# Designing a nanobody against Roseiconus lacunae thioredoxin

The surface covered by this nanobody lay around the Trp-Cys-Gly-Pro-Cys motif of thioredoxin from Roseiconus lacunae. It consisted mostly of loops, with some helix and strand at the edges. Every structure and binding outcome described here came from computation, not from experiment.

Target sequence: MKEIGESDFQSVVLDSEGVVLVDFWATWCGPCQRQGPVIDELSTEMGKQFVFAKVDIDQHPNLAYEYGIEALPTLMVFKGGKAVEQLVGMHDADQLRKSLESAAAE

Starting nanobody: QVKLEESGGGSVQTGGSLRLTCAASGRTDGLGVMGWFRQAPGKEREFVSGIDWDGDPTGYADSVKGRFTISRDNAKNTVDLQMNSLKPEDTAIYYCAAIIIWYGEDAIRFTRYWGQGTQVTVSS

In silico complex, binder last:
């Protein structure tokens, strides 16, 4: 899963024509530490179809502010550079797969 | 609410040292990660360093690794940034930041607070 920030968010997420999952996280967030491995496994399974990235909200507070991130973990699904779903709290692999496939279908 | 006050800024020559201090006051229950950001003229504010409530640094910007050290005193609700081997590119306004964390049933919630900033100027 690719670490991104303010300098590459545009190119990795907003300029993408496909579906991108962004994991907003922090080192002090216990549930985030458990969420990361789930997404890493999905990226191995589905990384040819979808882009997987994470943003540390302590290092990139302006991105967290821009997308209204007030709870962690928060996972955002983008399609064609537009946010299409926001998932607050931990989600398992089946839930994330369904969200990604739904975003890809329309 | 939480109030953050920075001190220790000033002017120094290349190779010099400064120590910044940030004091948190007000409602400090749930005070979590504290840290430092900086903003140079004409640039966006950037992360410098952070430290969790256990006193473990959460990270350093690559540009300051090995030169800056963050530390924390929970009895005083202060965070310090020791800046050694200063370079002209370290010239910036340095902002203290802190988060207040609330644990809910379904997520960890937080609010971020900022200080007013302290100027650091490093001359050639």
């Amino acid at each position: 899963m690719k670490e991104i920030g303010e300098s590459d968010f545009q190119s990795v997420v907003l300029d993408s024509e496909g579906v991108v999952l962004v994991d907003f996280w922090a080192t002090w967030c216990g549930p985030c530490q458990r969420q990361g491995p789930v997404i890493d496994e999905l990226s191995t399974e589905m990384g040819k179809q979808f882009v997987f990235a994470k943003v540390d909200i302590d290092q990139h507070p302006n991105l967290a502010y821009e997308y209204g991130i007030e709870a962690l973990p928060t996972l955002m699904v983008f399609k064609g550079g537009k946010a299409v779903e926001q998932l607050v709290g931990m989600h398992d692999a089946d839930q994330l797969r369904k969200s990604l496939e739904s975003a890809a279908a329309e | 609410q939480v109030k953050l006050e920075e001190s220790g800024g000033g002017s120094v020559q290349t190779g010099g040292s400064l120590r910044l201090t940030c004091a948190a006051s007000g409602r400090t229950d749930g005070l979590g990660v504290m840290g430092w950001f900086r903003q140079a003229p004409g640039k966006e504010r950037e992360f410098v360093s952070g430290i969790d409530w256990d006193g473990d640094p959460t990270g350093y910007a690559d540009s300051v690794k090995g030169r800056f050290t963050i530390s924390r005193d929970n009895a005083k609700n202060t965070v310090d940034l020791q800046m050694n081997s200063l370079k002209p590119e370290d010239t910036a306004i340095y902002y203290c930041a802190a988060i207040i964390i609330w644990y809910g049933e379904d997520a960890i919630r937080f609010t971020r607070y900022w200080g007013q900033g302290t100027q650091v100027t490093v001359s050639s």

Residues are numbered sequentially along each chain, without an antibody numbering scheme. At the start, the binder's Val33 in CDR1 and Ile99, Ile101, Ile108 and Phe110 in CDR3 surrounded the target's Trp28. Binder Arg112 formed a salt bridge with target Asp58, while framework residues Phe37 and Phe47 met target Pro61 and Gln59, respectively.

## Round 1: serine in place of Phe110

Serine in place of Phe110 in CDR3 gave weaker predicted binding than the starting design. The phenylalanine had rested against the target's Trp28, Ile57 and Ile69 through Leu72, with a backbone hydrogen bond to Glu70. The variant could not be placed with confidence, perhaps because a small polar side chain left this largely hydrophobic site unfilled.

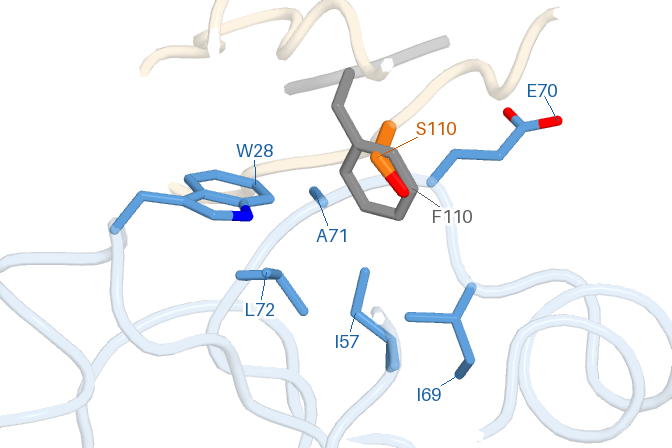
Serine in place of Phe110, laid onto the earlier pose near Trp28, Ile57 and Ile69 through Leu72, with the old side chain gray, the new one orange and target residues blue. Dashes in these pictures mark polar contacts in a single prediction; a bond that most other predictions lack is treated as absent in the text.

## Round 2: asparagine in place of Asp106

With asparagine in place of Asp106 in CDR3, predicted binding was stronger, and this became the running best. The aspartate had only grazed target Gly89. Asparagine lay against Gly89 and Met90 and made two hydrogen bonds to the Met90 backbone, one from its own backbone. An amide can donate a hydrogen bond where a carboxylate cannot, which may have helped. Binder Arg109 meanwhile loosened from target Ala71.

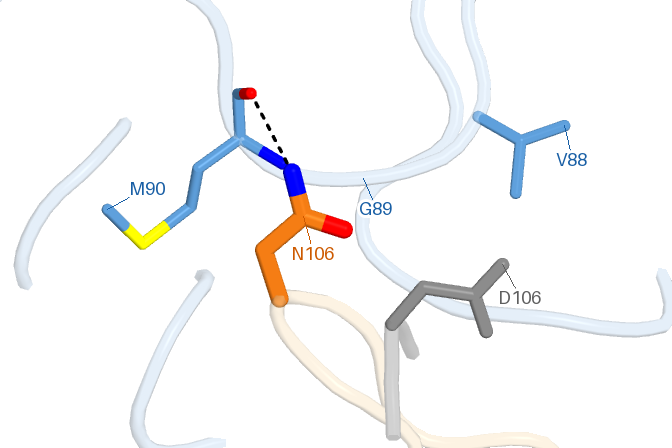
Asparagine in place of Asp106, beside target Val88, Gly89 and Met90.

## Round 3: valine in place of Phe110

Valine in place of Phe110 made predicted binding much weaker, and the mutation was dropped. No reliable pose emerged. Although hydrophobic, valine was probably too short to reach across from target Trp28 to Ile69 as the ring had.

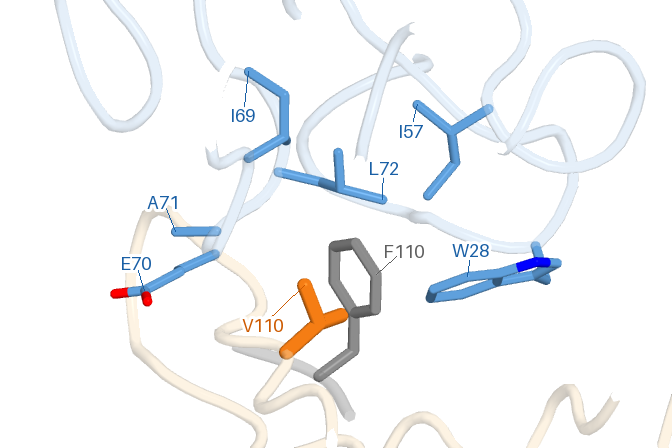
Valine in place of Phe110, with target Trp28, Ile57 and Ile69 through Leu72.

## Round 4: valine in place of Ile101, lysine in place of Ile108

Valine in place of Ile101 and lysine in place of Ile108, both in CDR3, weakened predicted binding and were discarded. Both isoleucines had touched target Trp28, and Ile108 had also met Cys29 and Pro31 and hydrogen-bonded to the Leu72 backbone. The new pose was uncertain. Lost nonpolar contact or a charge on a hydrophobic patch could each have contributed.

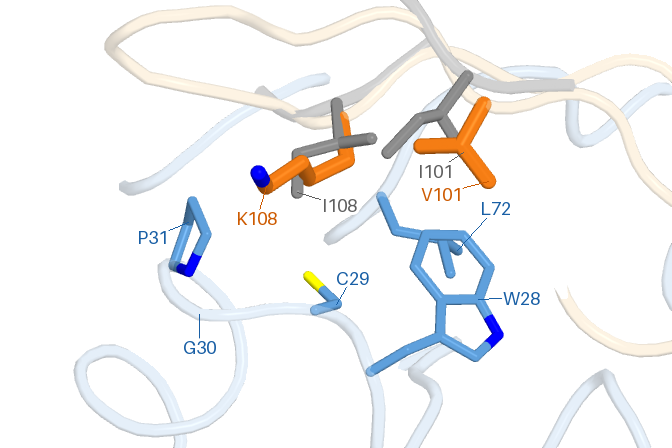
Valine in place of Ile101 and lysine in place of Ile108, near target Trp28 through Pro31 and Leu72.

## Round 5: isoleucine in place of Ala107, phenylalanine in place of Ile108

Predicted binding was weaker with isoleucine in place of Ala107 and phenylalanine in place of Ile108, so neither was kept. The alanine, also in CDR3, had brushed target Ala71, Leu72, Val88 and Gly89. The variant had no dependable pose. Enlarging two neighbors may have crowded the loop, though neither could be blamed alone.

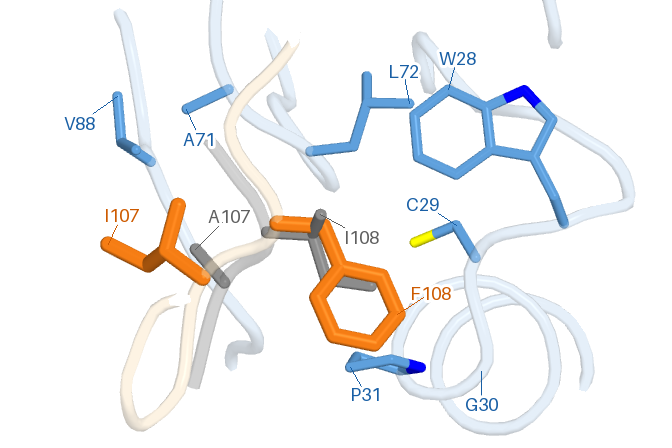
Isoleucine in place of Ala107 and phenylalanine in place of Ile108, with target Trp28 through Pro31, Ala71, Leu72 and Val88.

## Round 6: serine in place of Phe110

Serine in place of Phe110, now tried alongside Asn106, left predicted binding much weaker than that of the running best. Again the complex could not be modelled confidently, suggesting that the contacts at target Met90 could not make up for the missing ring.

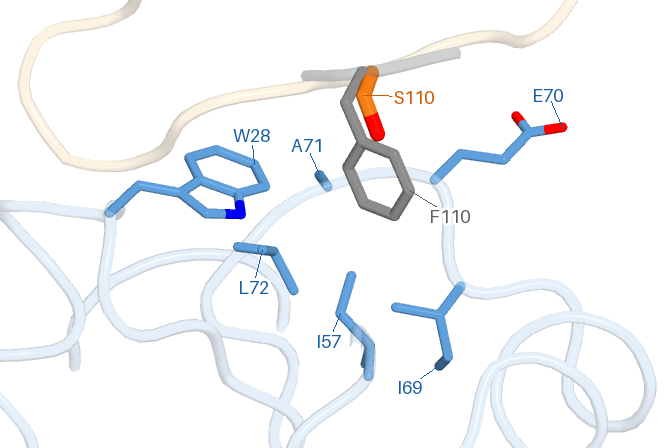
Serine in place of Phe110, among target Trp28, Ile57 and Ile69 through Leu72.

## Round 7: threonine in place of Ile99, tryptophan in place of Arg109

Threonine in place of Ile99 and tryptophan in place of Arg109, both in CDR3, strengthened predicted binding and were carried forward. Threonine preserved the contact with target Trp28. Where arginine had skimmed target Glu70 and Ala71, tryptophan settled against both and reached Val88. A broad indole plausibly covered this surface better than a flexible charged chain, but the two mutations were never separated.

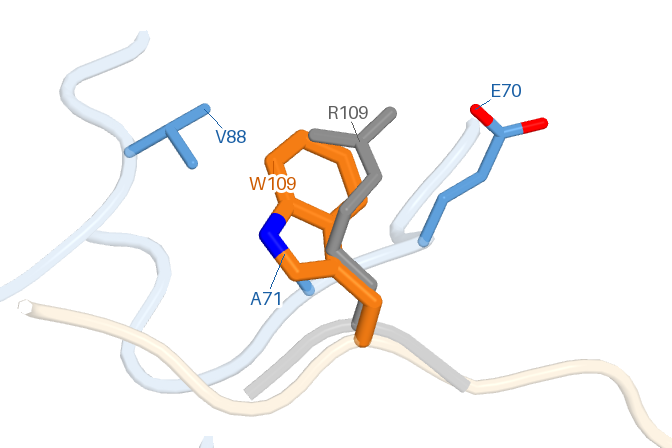
Tryptophan in place of Arg109, beside target Glu70, Ala71 and Val88.

## Round 8: proline in place of Val33

Proline in place of Val33 in CDR1 produced much stronger predicted binding and a new running best. Both residues lay against target Trp28, so the contacts did not explain the gain. Proline restricts the backbone and often stacks well on aromatic rings, and either property might have mattered.

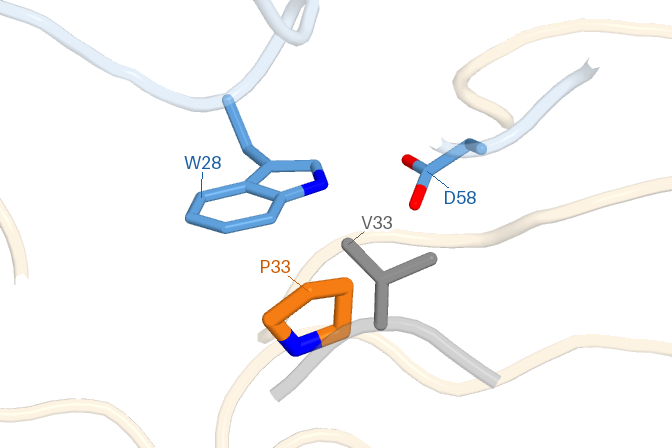
Proline in place of Val33, with target Trp28 and Asp58.

## Round 9: tyrosine in place of Phe110

Tyrosine in place of Phe110 left predicted binding about the same, and phenylalanine stayed. Tyrosine retained the ring's contacts, added a hydrogen bond to the backbone of target Ile69, and touched Trp28, which Phe110 did not in the running best's model. Elsewhere, binder Glu44 approached the like-charged target Glu6. The site appeared to accept a hydroxyl without a net benefit.

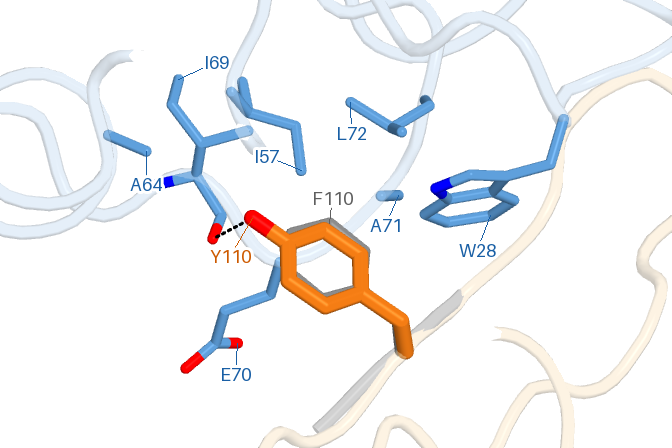
Tyrosine in place of Phe110, with target Trp28, Ile57, Ala64 and Ile69 through Leu72.

## Round 10: leucine in place of Phe110

Predicted binding became much weaker with leucine in place of Phe110, which was rejected. Leucine kept the backbone bond to target Glu70 and contact with Glu70 and Leu72, but lost Ile57, Ile69 and Ala71. Binder Pro33 left target Trp28, and the framework contacts rearranged. New hydrogen bonds to target Arg34 and Asn62 apparently could not offset a poorly filled site.

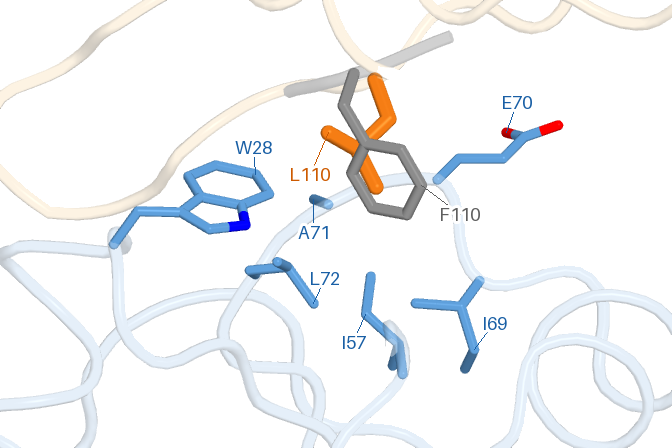
Leucine in place of Phe110, near target Trp28, Ile57 and Ile69 through Leu72.

## Round 11: aspartate in place of Asn106

Aspartate in place of Asn106, a reversal of round 2, made little difference to predicted binding, and asparagine was retained. Aspartate still lay against target Met90 with the backbone-to-backbone bond, but lost the second hydrogen bond and the Gly89 contact. The earlier gain may therefore have come from seating the loop against Met90, which this design managed with either residue.

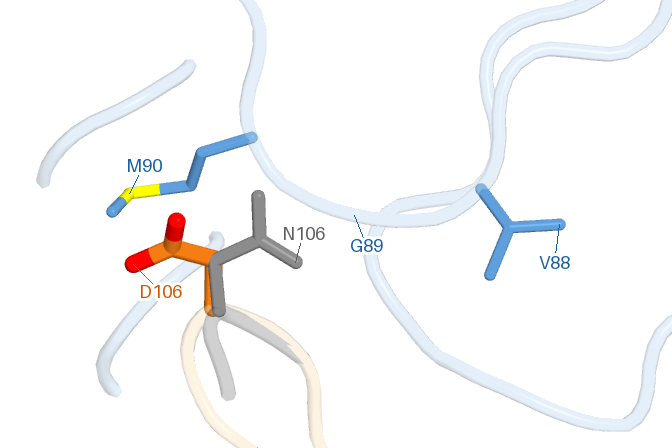
Aspartate in place of Asn106, beside target Val88, Gly89 and Met90.

## Round 12: tyrosine in place of Gly32, valine in place of Ala107

Tyrosine in place of Gly32 in CDR1, together with valine in place of Ala107, gave stronger predicted binding, and both joined the running best. Position 32 made no steady target contact before or after. Valine rested on target Gly89, which alanine had only brushed. Binder Glu44 and Arg45 engaged target Asn62, although Glu44 also neared Glu6, and binder Asn106 lost its Gly89 contact and one bond to Met90. Valine may have fitted more snugly, but an indirect effect of tyrosine remained possible.

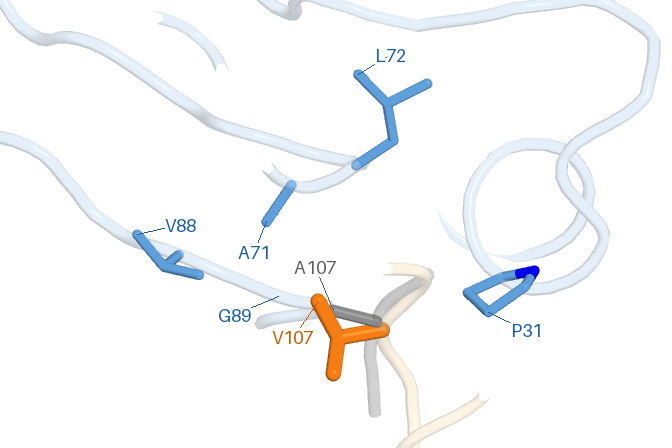
Valine in place of Ala107, with target Pro31, Ala71, Leu72, Val88 and Gly89.

## Round 13: tyrosine in place of Val107

Tyrosine in place of Val107 weakened predicted binding, so valine remained. The ring made only glancing contact with target Pro31, Ala71 through Pro73, and Gly89. Binder Trp109 lost target Val88, and binder Asn106 traded a hydrogen bond to Arg34 for one to Met90. Although binder Ile108 gained contact with Trp28 and Leu72, the tyrosine seemed too bulky to settle.

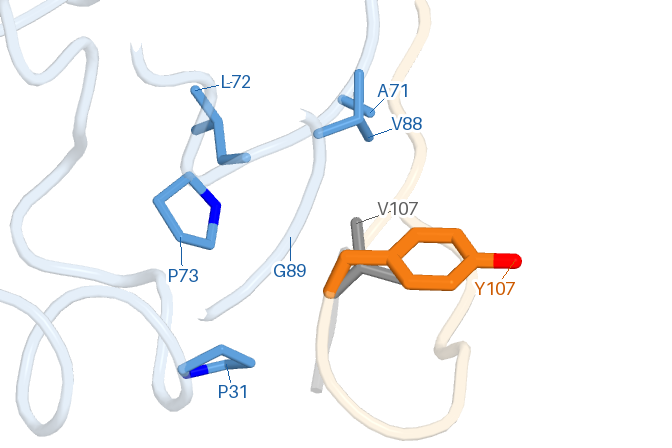
Tyrosine in place of Val107, near target Pro31, Ala71 through Pro73, Val88 and Gly89.

## Round 14: histidine in place of Phe110

With histidine in place of Phe110, predicted binding was much weaker, and the mutation was set aside. No trustworthy pose was found. Histidine's ring, though aromatic, was probably too small and polar for the site lined by target Ile57, Ile69 and Leu72.

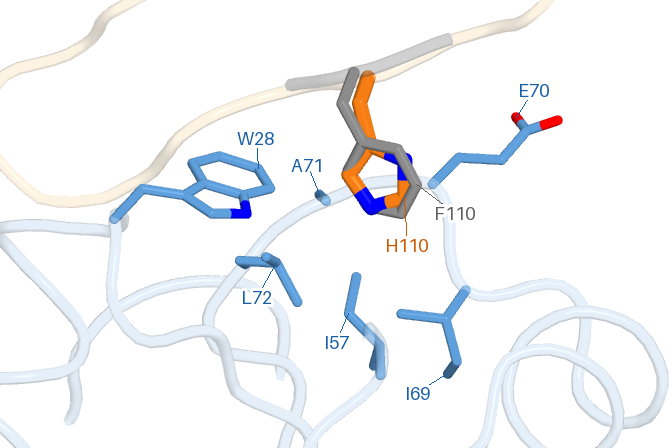
Histidine in place of Phe110, with target Trp28, Ile57 and Ile69 through Leu72.

## Round 15: phenylalanine in place of Val107, methionine in place of Phe110

Phenylalanine in place of Val107 and methionine in place of Phe110 made predicted binding much weaker, and neither was adopted. The pose was too uncertain to read. Earlier rounds made both bulk beside target Gly89 and the loss of the ring at 110 plausible causes.

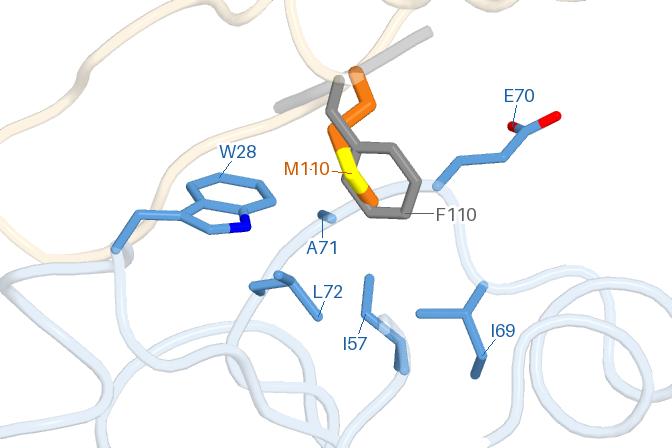
Methionine in place of Phe110, among target Trp28, Ile57 and Ile69 through Leu72.

## Round 16: asparagine in place of both Phe110 and Arg112

Much weaker predicted binding followed from asparagine in place of both Phe110 and Arg112, leaving the running best unchanged. The variant lacked the ring and the positive charge that had paired with target Asp58, and its placement was unreliable. Losing the ring might have sufficed, so the salt bridge's worth remained unknown.

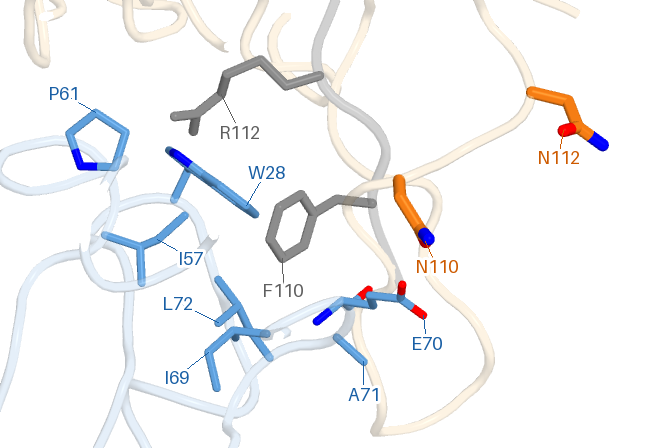
Asparagine in place of both Phe110 and Arg112, with target Trp28, Ile57, Pro61 and Ile69 through Leu72.

## The resulting design and the target's preferences

The best design overall came from round 12 and carried Tyr32, Pro33, Thr99, Asn106, Val107 and Trp109. Its interface was modelled with confidence, and its predicted binding was much stronger than at the start.

Final nanobody: QVKLEESGGGSVQTGGSLRLTCAASGRTDGLYPMGWFRQAPGKEREFVSGIDWDGDPTGYADSVKGRFTISRDNAKNTVDLQMNSLKPEDTAIYYCAATIIWYGENVIWFTRYWGQGTQVTVSS

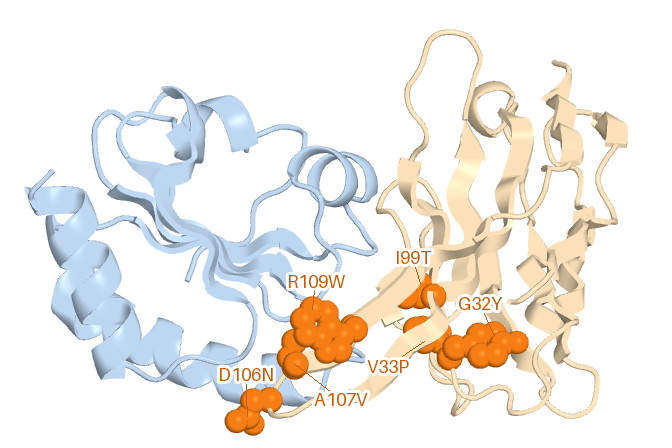
The whole final complex, with the target pale blue, the binder pale orange and side chains that differ from the start as orange spheres.

Above all, the predictions favored phenylalanine or tyrosine at binder position 110, against target Trp28, Ile57 and Ile69 through Leu72. They strongly favored proline at 33, which surrounded target Trp28 along with binder Trp53, Thr99 and Ile101. Binder positions 106, 108 and 110 held the backbone of target Met90, Leu72 and Glu70, respectively, with asparagine or, in the later design, aspartate serving at 106.

With less certainty, because these positions changed in pairs, the predictions favored valine at 107, isoleucine at 108, tryptophan at 109 and keeping Arg112 opposite target Asp58. The choices to avoid were smaller or aliphatic side chains at 110, a bulky ring at 107 and, tentatively, charge or added bulk at 108.